User: The site I'm looking at has a single phenylalanine, on a strand among leucines and valines. It belongs to a CorA family divalent cation transporter from Pseudomonadota, possibly just one domain of it, and the binder is a 64-residue minibinder.

Target: MTIIAAYYYNEGKRVREIRLDEHVELNENRSGFCWIALSEPTADELSAIQTTYNLHPLAIDNAMHPLCPPKLEVYNDELYVVAQTAELVGDRISYGKRAIFTGHNHLITVRHGNAGALGKLREQLEA

Starting binder: SRRRRRLRRIAKRAARVISSFRDNPDLRRRFAILAKELKEQNEHDEQSAEILSALIELFEEEFQ

How do they fit together?

Advisor: That phenylalanine is the target's F33, part of a largely hydrophobic surface that includes L72, L79, I100 and L107. The binder lays three helices against this surface. Every structure and binding outcome here is a computational estimate, with no measurement behind it. Each variant is compared with the parent sequence, the best design up to that point.

User: What does L38Y do in the binder's second helix?

Advisor: Predicted binding is greatly reduced. L38 rests against the target's R98 and I100, whereas the tyrosine variant cannot be placed reliably. The larger, hydroxyl-bearing ring may fit poorly in this parent, though there are no dependable new contacts to confirm that.

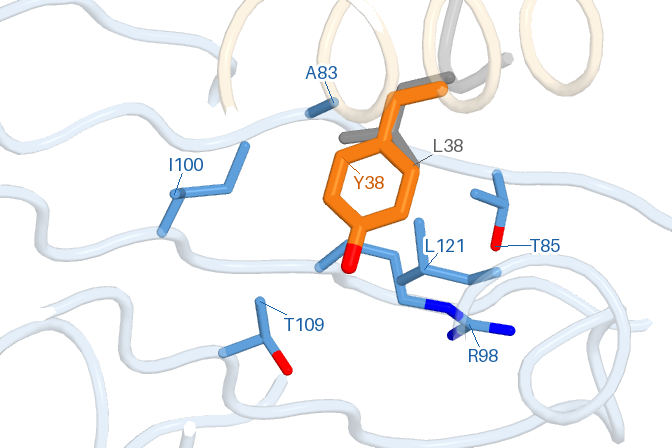
L38Y beside target R98 and I100, with the old side chain gray, the new one orange and target residues blue. Dashes in these pictures mark polar contacts in a single prediction; the text follows the consensus of the predictions, so the two can differ.

User: What about I18V with L55M?

Advisor: The pair is predicted to diminish binding sharply. In the first helix, the shorter V18 hardly reaches target L79, which isoleucine covers. In the third, M55 keeps target V81 but loses L72. Both mutations thin the hydrophobic packing, so either could be responsible.

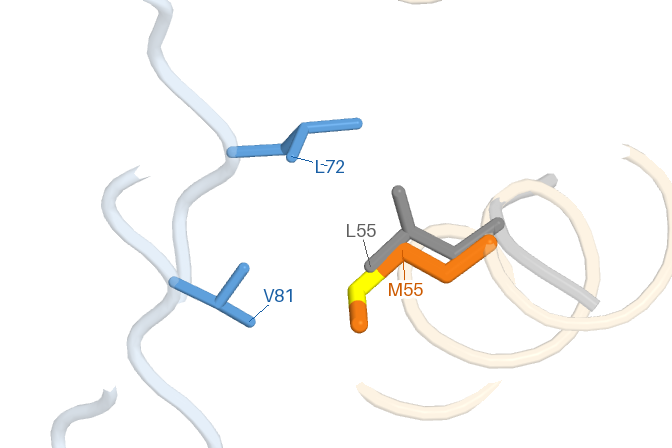
L55M with target L72 and V81.

User: And R30E together with L38F?

Advisor: Predicted binding is much reduced. The binder's R30 lies against target F33, and L38 against R98 and I100, but the variant has no trustworthy bound arrangement. The charge reversal and the added ring cannot be judged separately.

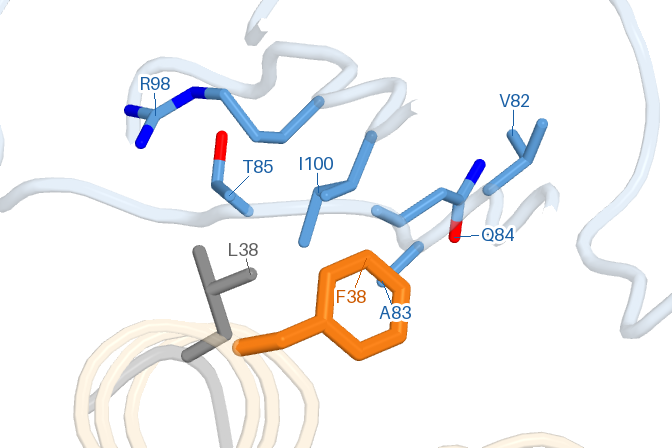
L38F near target R98 and I100, with the variant laid onto the earlier design's pose.

User: How does A14Q with L27I fare?

Advisor: Predicted binding falls steeply, and the binder's position becomes uncertain. A14 only grazes target L72, V74 and L79, while L27 nestles against target F33, H104 and L107. A longer polar side chain might crowd the first spot, or isoleucine's branching might distort the second.

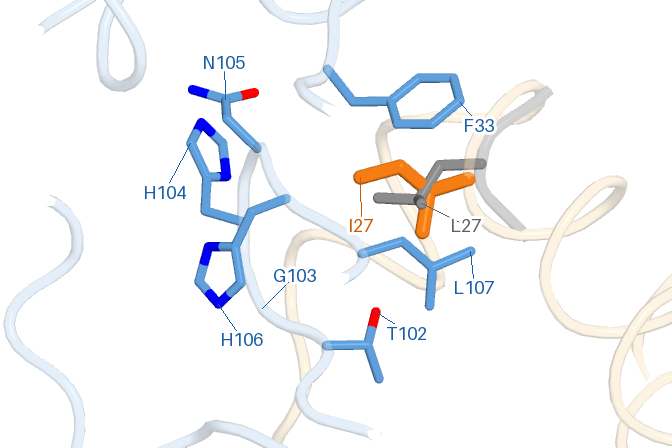
L27I with target F33, H104 and L107.

User: What happens with F21W, in the loop after the first helix?

Advisor: Predicted binding is improved. F21 touches target T102 and G103. Tryptophan keeps those, extends to L79 and H104, and hydrogen bonds to the backbone of D77. Its broader ring and NH donor probably suit this meeting of hydrophobic strand and polar loop. The binder's N24 also gains a hydrogen bond to the target's H104 backbone. This variant becomes the parent sequence.

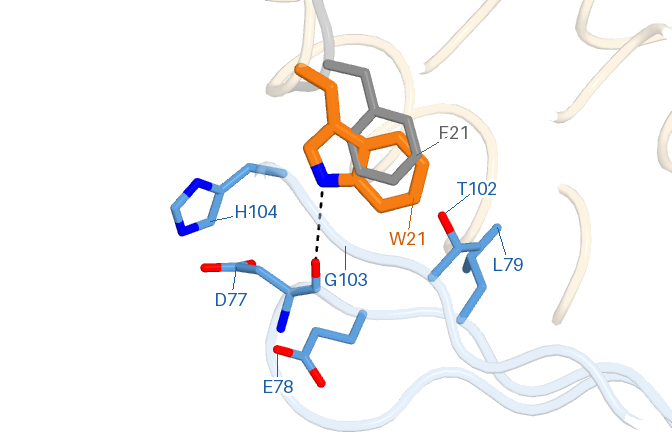
F21W with target D77, L79, T102, G103 and H104.

User: Suppose R13W is combined with W21F?

Advisor: That is predicted to diminish binding greatly, leaving no convincing placement. The parent's R13 leans on target V74, and reverting W21 removes the donor for the target's D77 backbone. Since the starting design docks with F21, the bulky W13 is the likelier reason the placement fails.

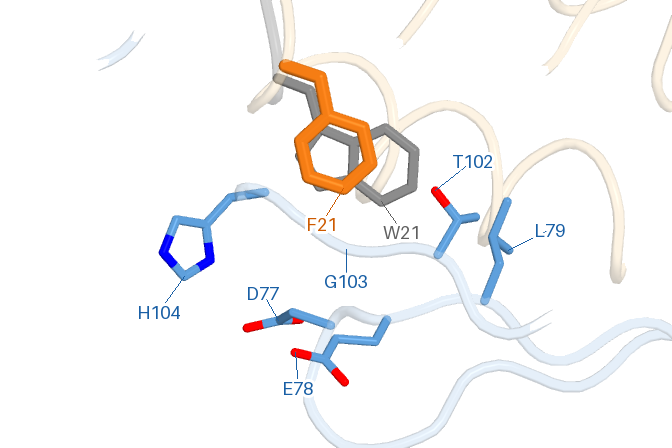
W21F with target D77, L79, T102, G103 and H104.

User: What about I10V and R13M?

Advisor: Predicted binding is again heavily reduced. In the parent, I10 meets target L72 and E73, and R13 meets V74. The variant's docking is too uncertain to show whether the shorter valine or the missing arginine matters more.

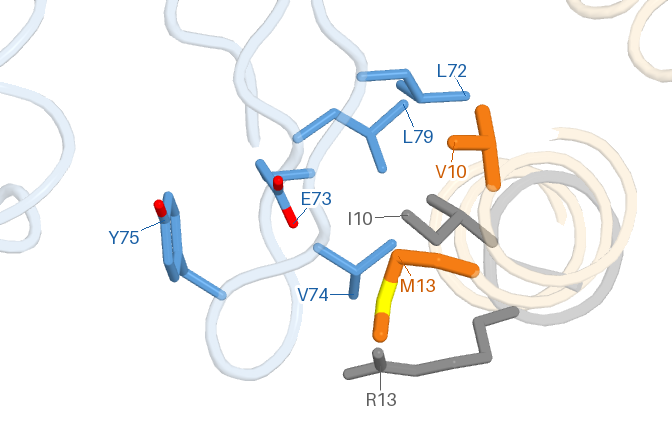
I10V and R13M near target L72, E73 and V74, with the variant laid onto the earlier design's pose.

User: And I10M with V17R?

Advisor: Predicted binding is reduced. I10's packing on target L72 and E73 dwindles to a brush with L72, and R17 scarcely touches target D77, where valine meets both D77 and L79. The binder's R6 also loses its salt bridge to target E73. The first helix appears to sit less snugly with these long, flexible side chains.

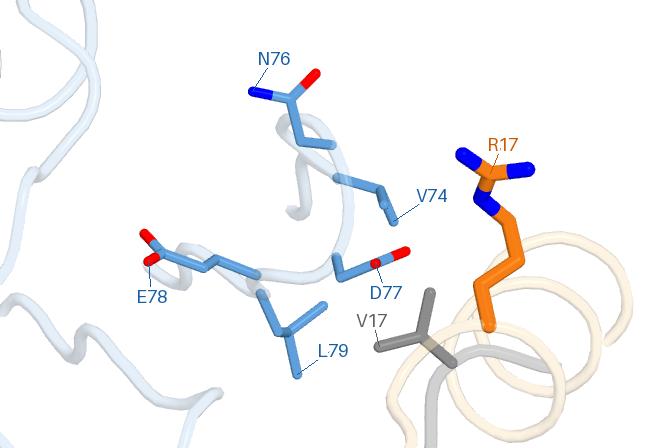
V17R with target D77, E78 and L79.

User: What do D26P and R30A do, early in the second helix?

Advisor: Together they are predicted to boost binding. D26 barely reaches target G12 and F33, while proline settles against E11, G12 and S31. A30 gives up arginine's packing on target Y9, F33 and L125 and its backbone hydrogen bonds to G12 and L125. In exchange, binder I33 gains target K120 and Q124, and binder L34 gains L107. Proline suits a helix start, and alanine may let the helix settle differently, but neither is tested alone. Both enter the parent sequence.

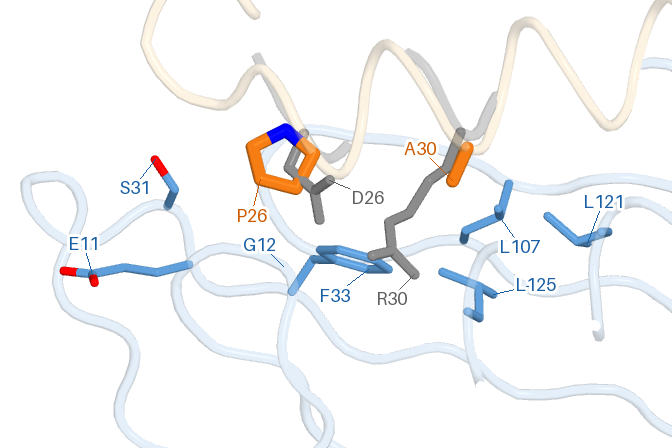
D26P and R30A with target E11, G12, S31, F33 and L125.

User: Then how about P26A with L34K?

Advisor: Predicted binding is essentially unchanged, so the parent stays. A26 only skims target G12 and F33, and K34 trades leucine's contacts with target I100, L107, L118 and L121 for T109. Binder A30 picks up target F33, and binder Q47 bonds to the backbone of target P70, but the contacts don't fully explain why the losses cost so little.

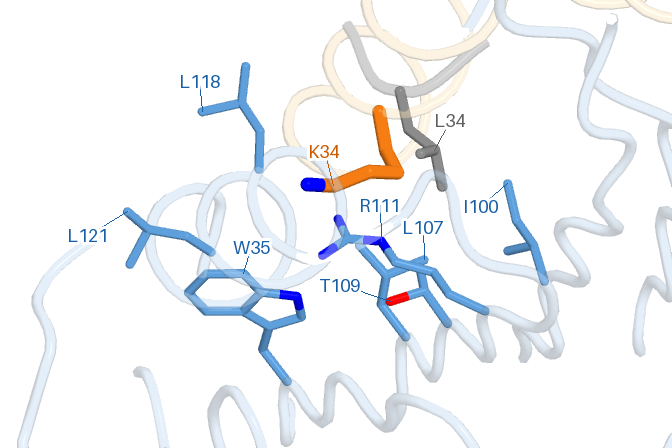
L34K with target I100, L107, T109, L118 and L121.

User: And P26V with S48I?

Advisor: Predicted binding is strongly reduced. V26 shifts from proline's partners to target G12, F33 and L125. In the third helix, I48 keeps target P70 but loses A83 and serine's hydrogen bond to the Q84 backbone. Isoleucine has no hydroxyl to offer there, which is a plausible cause, although valine may contribute.

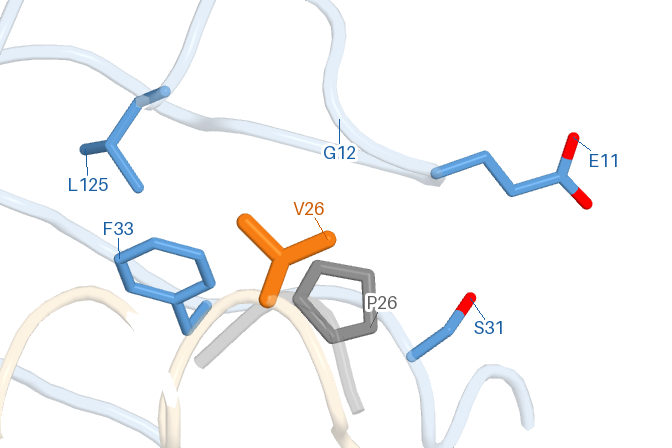
P26V with target E11, G12, S31, F33 and L125.

User: What comes of F31L with I51F?

Advisor: They are predicted to diminish binding. L31 keeps target T102 and L107 but lets go of L79. F51 adds target L72 to isoleucine's P70 and K71, while binder S48 loses target A83. The new ring may nudge the third helix, though the pairing leaves that open.

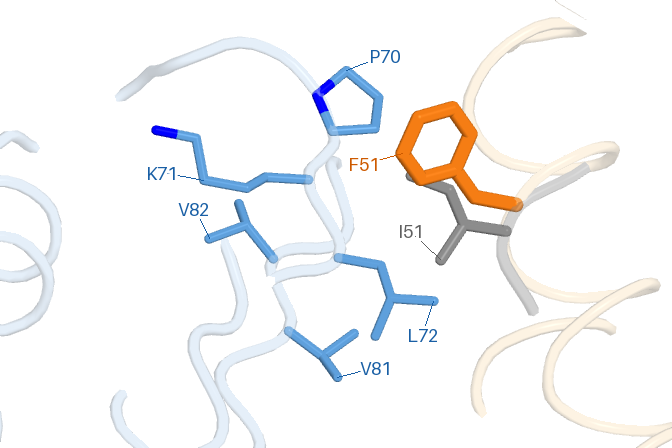
I51F with target P70, K71 and L72.

User: What about E40F and S48Y?

Advisor: Predicted binding is reduced. E40 forms a salt bridge with target K120, whereas phenylalanine finds no lasting partner. Y48 adds packing on target K71 and hydrogen bonds to the K71 and V82 backbones, but loses the bond to Q84. Binder I18 and W21 also slip off target L79. The new contacts apparently fail to repay those losses.

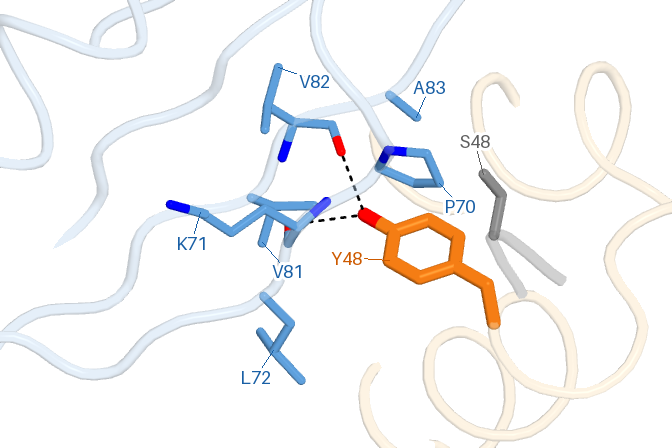
S48Y with target P70, K71, V82 and A83, with the old binder laid onto the new pose.

User: How does F31V with N42S turn out?

Advisor: Predicted binding is improved. V31 retains only target L107, dropping L79 and T102. In the loop after the second helix, S42 hydrogen bonds to the target backbone at Q84, where asparagine uses T85. Binder I33, L34 and Q41 gain target L121, T109 and T85, respectively. The smaller side chains may seat the second helix better, with the credit belonging to the pair. Both join the parent sequence.

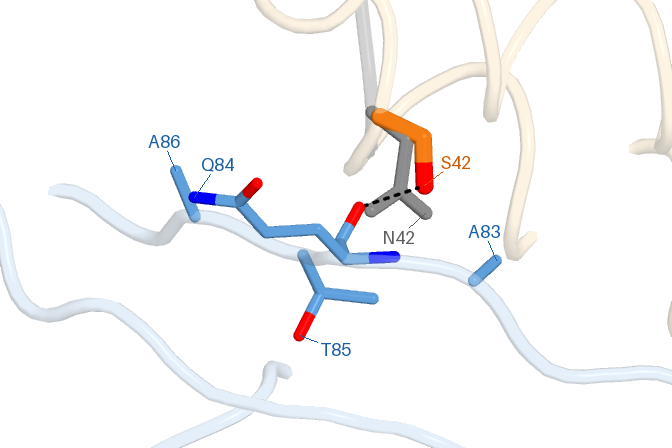
N42S with target Q84 and T85.

User: And Q41G with L58D?

Advisor: This pair is predicted to diminish binding. G41 preserves the backbone hydrogen bond with target A86, but loses glutamine's packing on T85 and G116 and its bond to the A117 backbone. Neither leucine nor aspartate at binder position 58 holds a steady target contact. The lost glutamine is the more visible cause, though aspartate could unsettle the third helix, where F59 loses target L79.

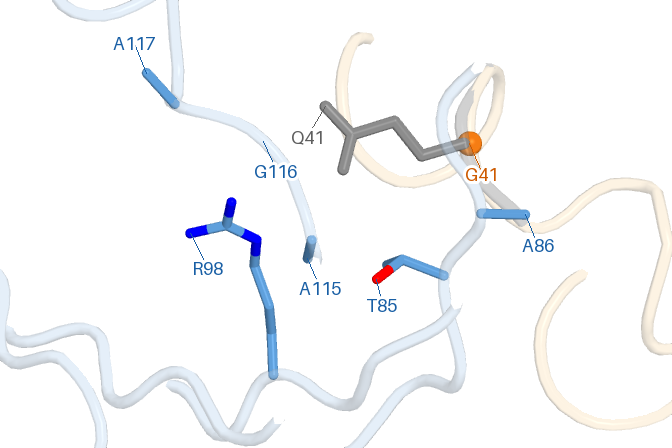
Q41G with target T85, A86, G116 and A117.

User: What does L38F do alongside I51T?

Advisor: Predicted binding is about the same, and the parent is kept. F38 holds target R98 and I100 while exchanging L118 for T109. T51 keeps target K71 and exchanges P70 for L72. A ring can therefore fit at position 38 in this setting, so bulk alone is not a general explanation for the earlier results there.

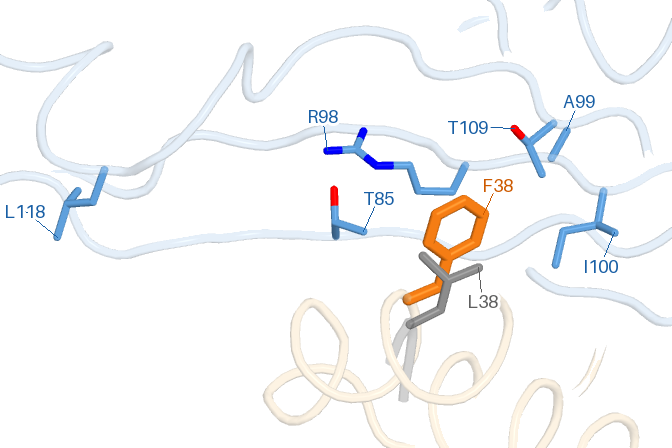
L38F with target R98, I100, T109 and L118.

User: What about R6E with A14L?

Advisor: Predicted binding is greatly reduced. Binder position 6 has no persistent target contact with either charge. L14 adds target V74 to alanine's L79, yet binder L7 loses target L72 and I18 loses L79. Leucine may prop the first helix away, although glutamate could also be repelled by target E73.

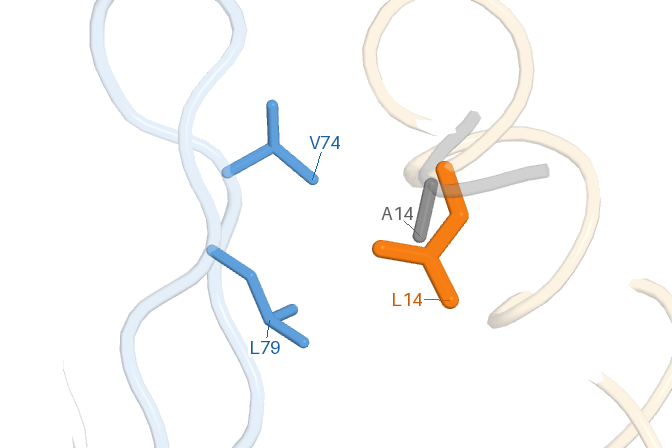
A14L with target V74 and L79.

User: Which design is best overall, and what does this target want?

Advisor: The best carries F21W, D26P, R30A, F31V and N42S. Its predicted binding is greatly improved over the start, and its interface is modelled with confidence.

Final binder: SRRRRRLRRIAKRAARVISSWRDNPPLRRAVAILAKELKEQSEHDEQSAEILSALIELFEEEFQ

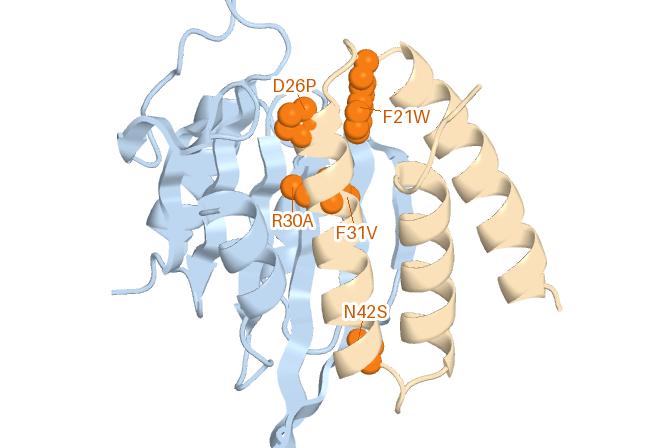
The final complex, with the target pale blue, the binder pale orange and side chains that differ from the start as orange spheres.

The predictions favor close hydrophobic packing across the target's strands: binder I10 on L72, A14 and I18 on L79, L27 on F33, L38 on I100, and L55 on V81. The clearest single gain is tryptophan at binder position 21, which covers target L79 and T102 through H104 while bonding to the D77 backbone.

Along the second helix, they favor compact residues, with P26 and A30 as one pair and V31 with the loop's S42 as another. Polar side chains suit the edges: binder E40 pairs with target K120, Q41 bonds to the A117 backbone, and S42 and S48 bond to the Q84 backbone. Binder positions 26, 34, 38 and 51 tolerate some substitutions.

The predictions argue against tyrosine at binder position 38, at least in the starting design, and against enlarging A14, replacing I10 or R13, loosening the first helix's hold on target L79, or giving up the polar contacts of E40, Q41 and S48. Most of those cautions come from paired mutations, so they apply more firmly to the combinations than to any one residue.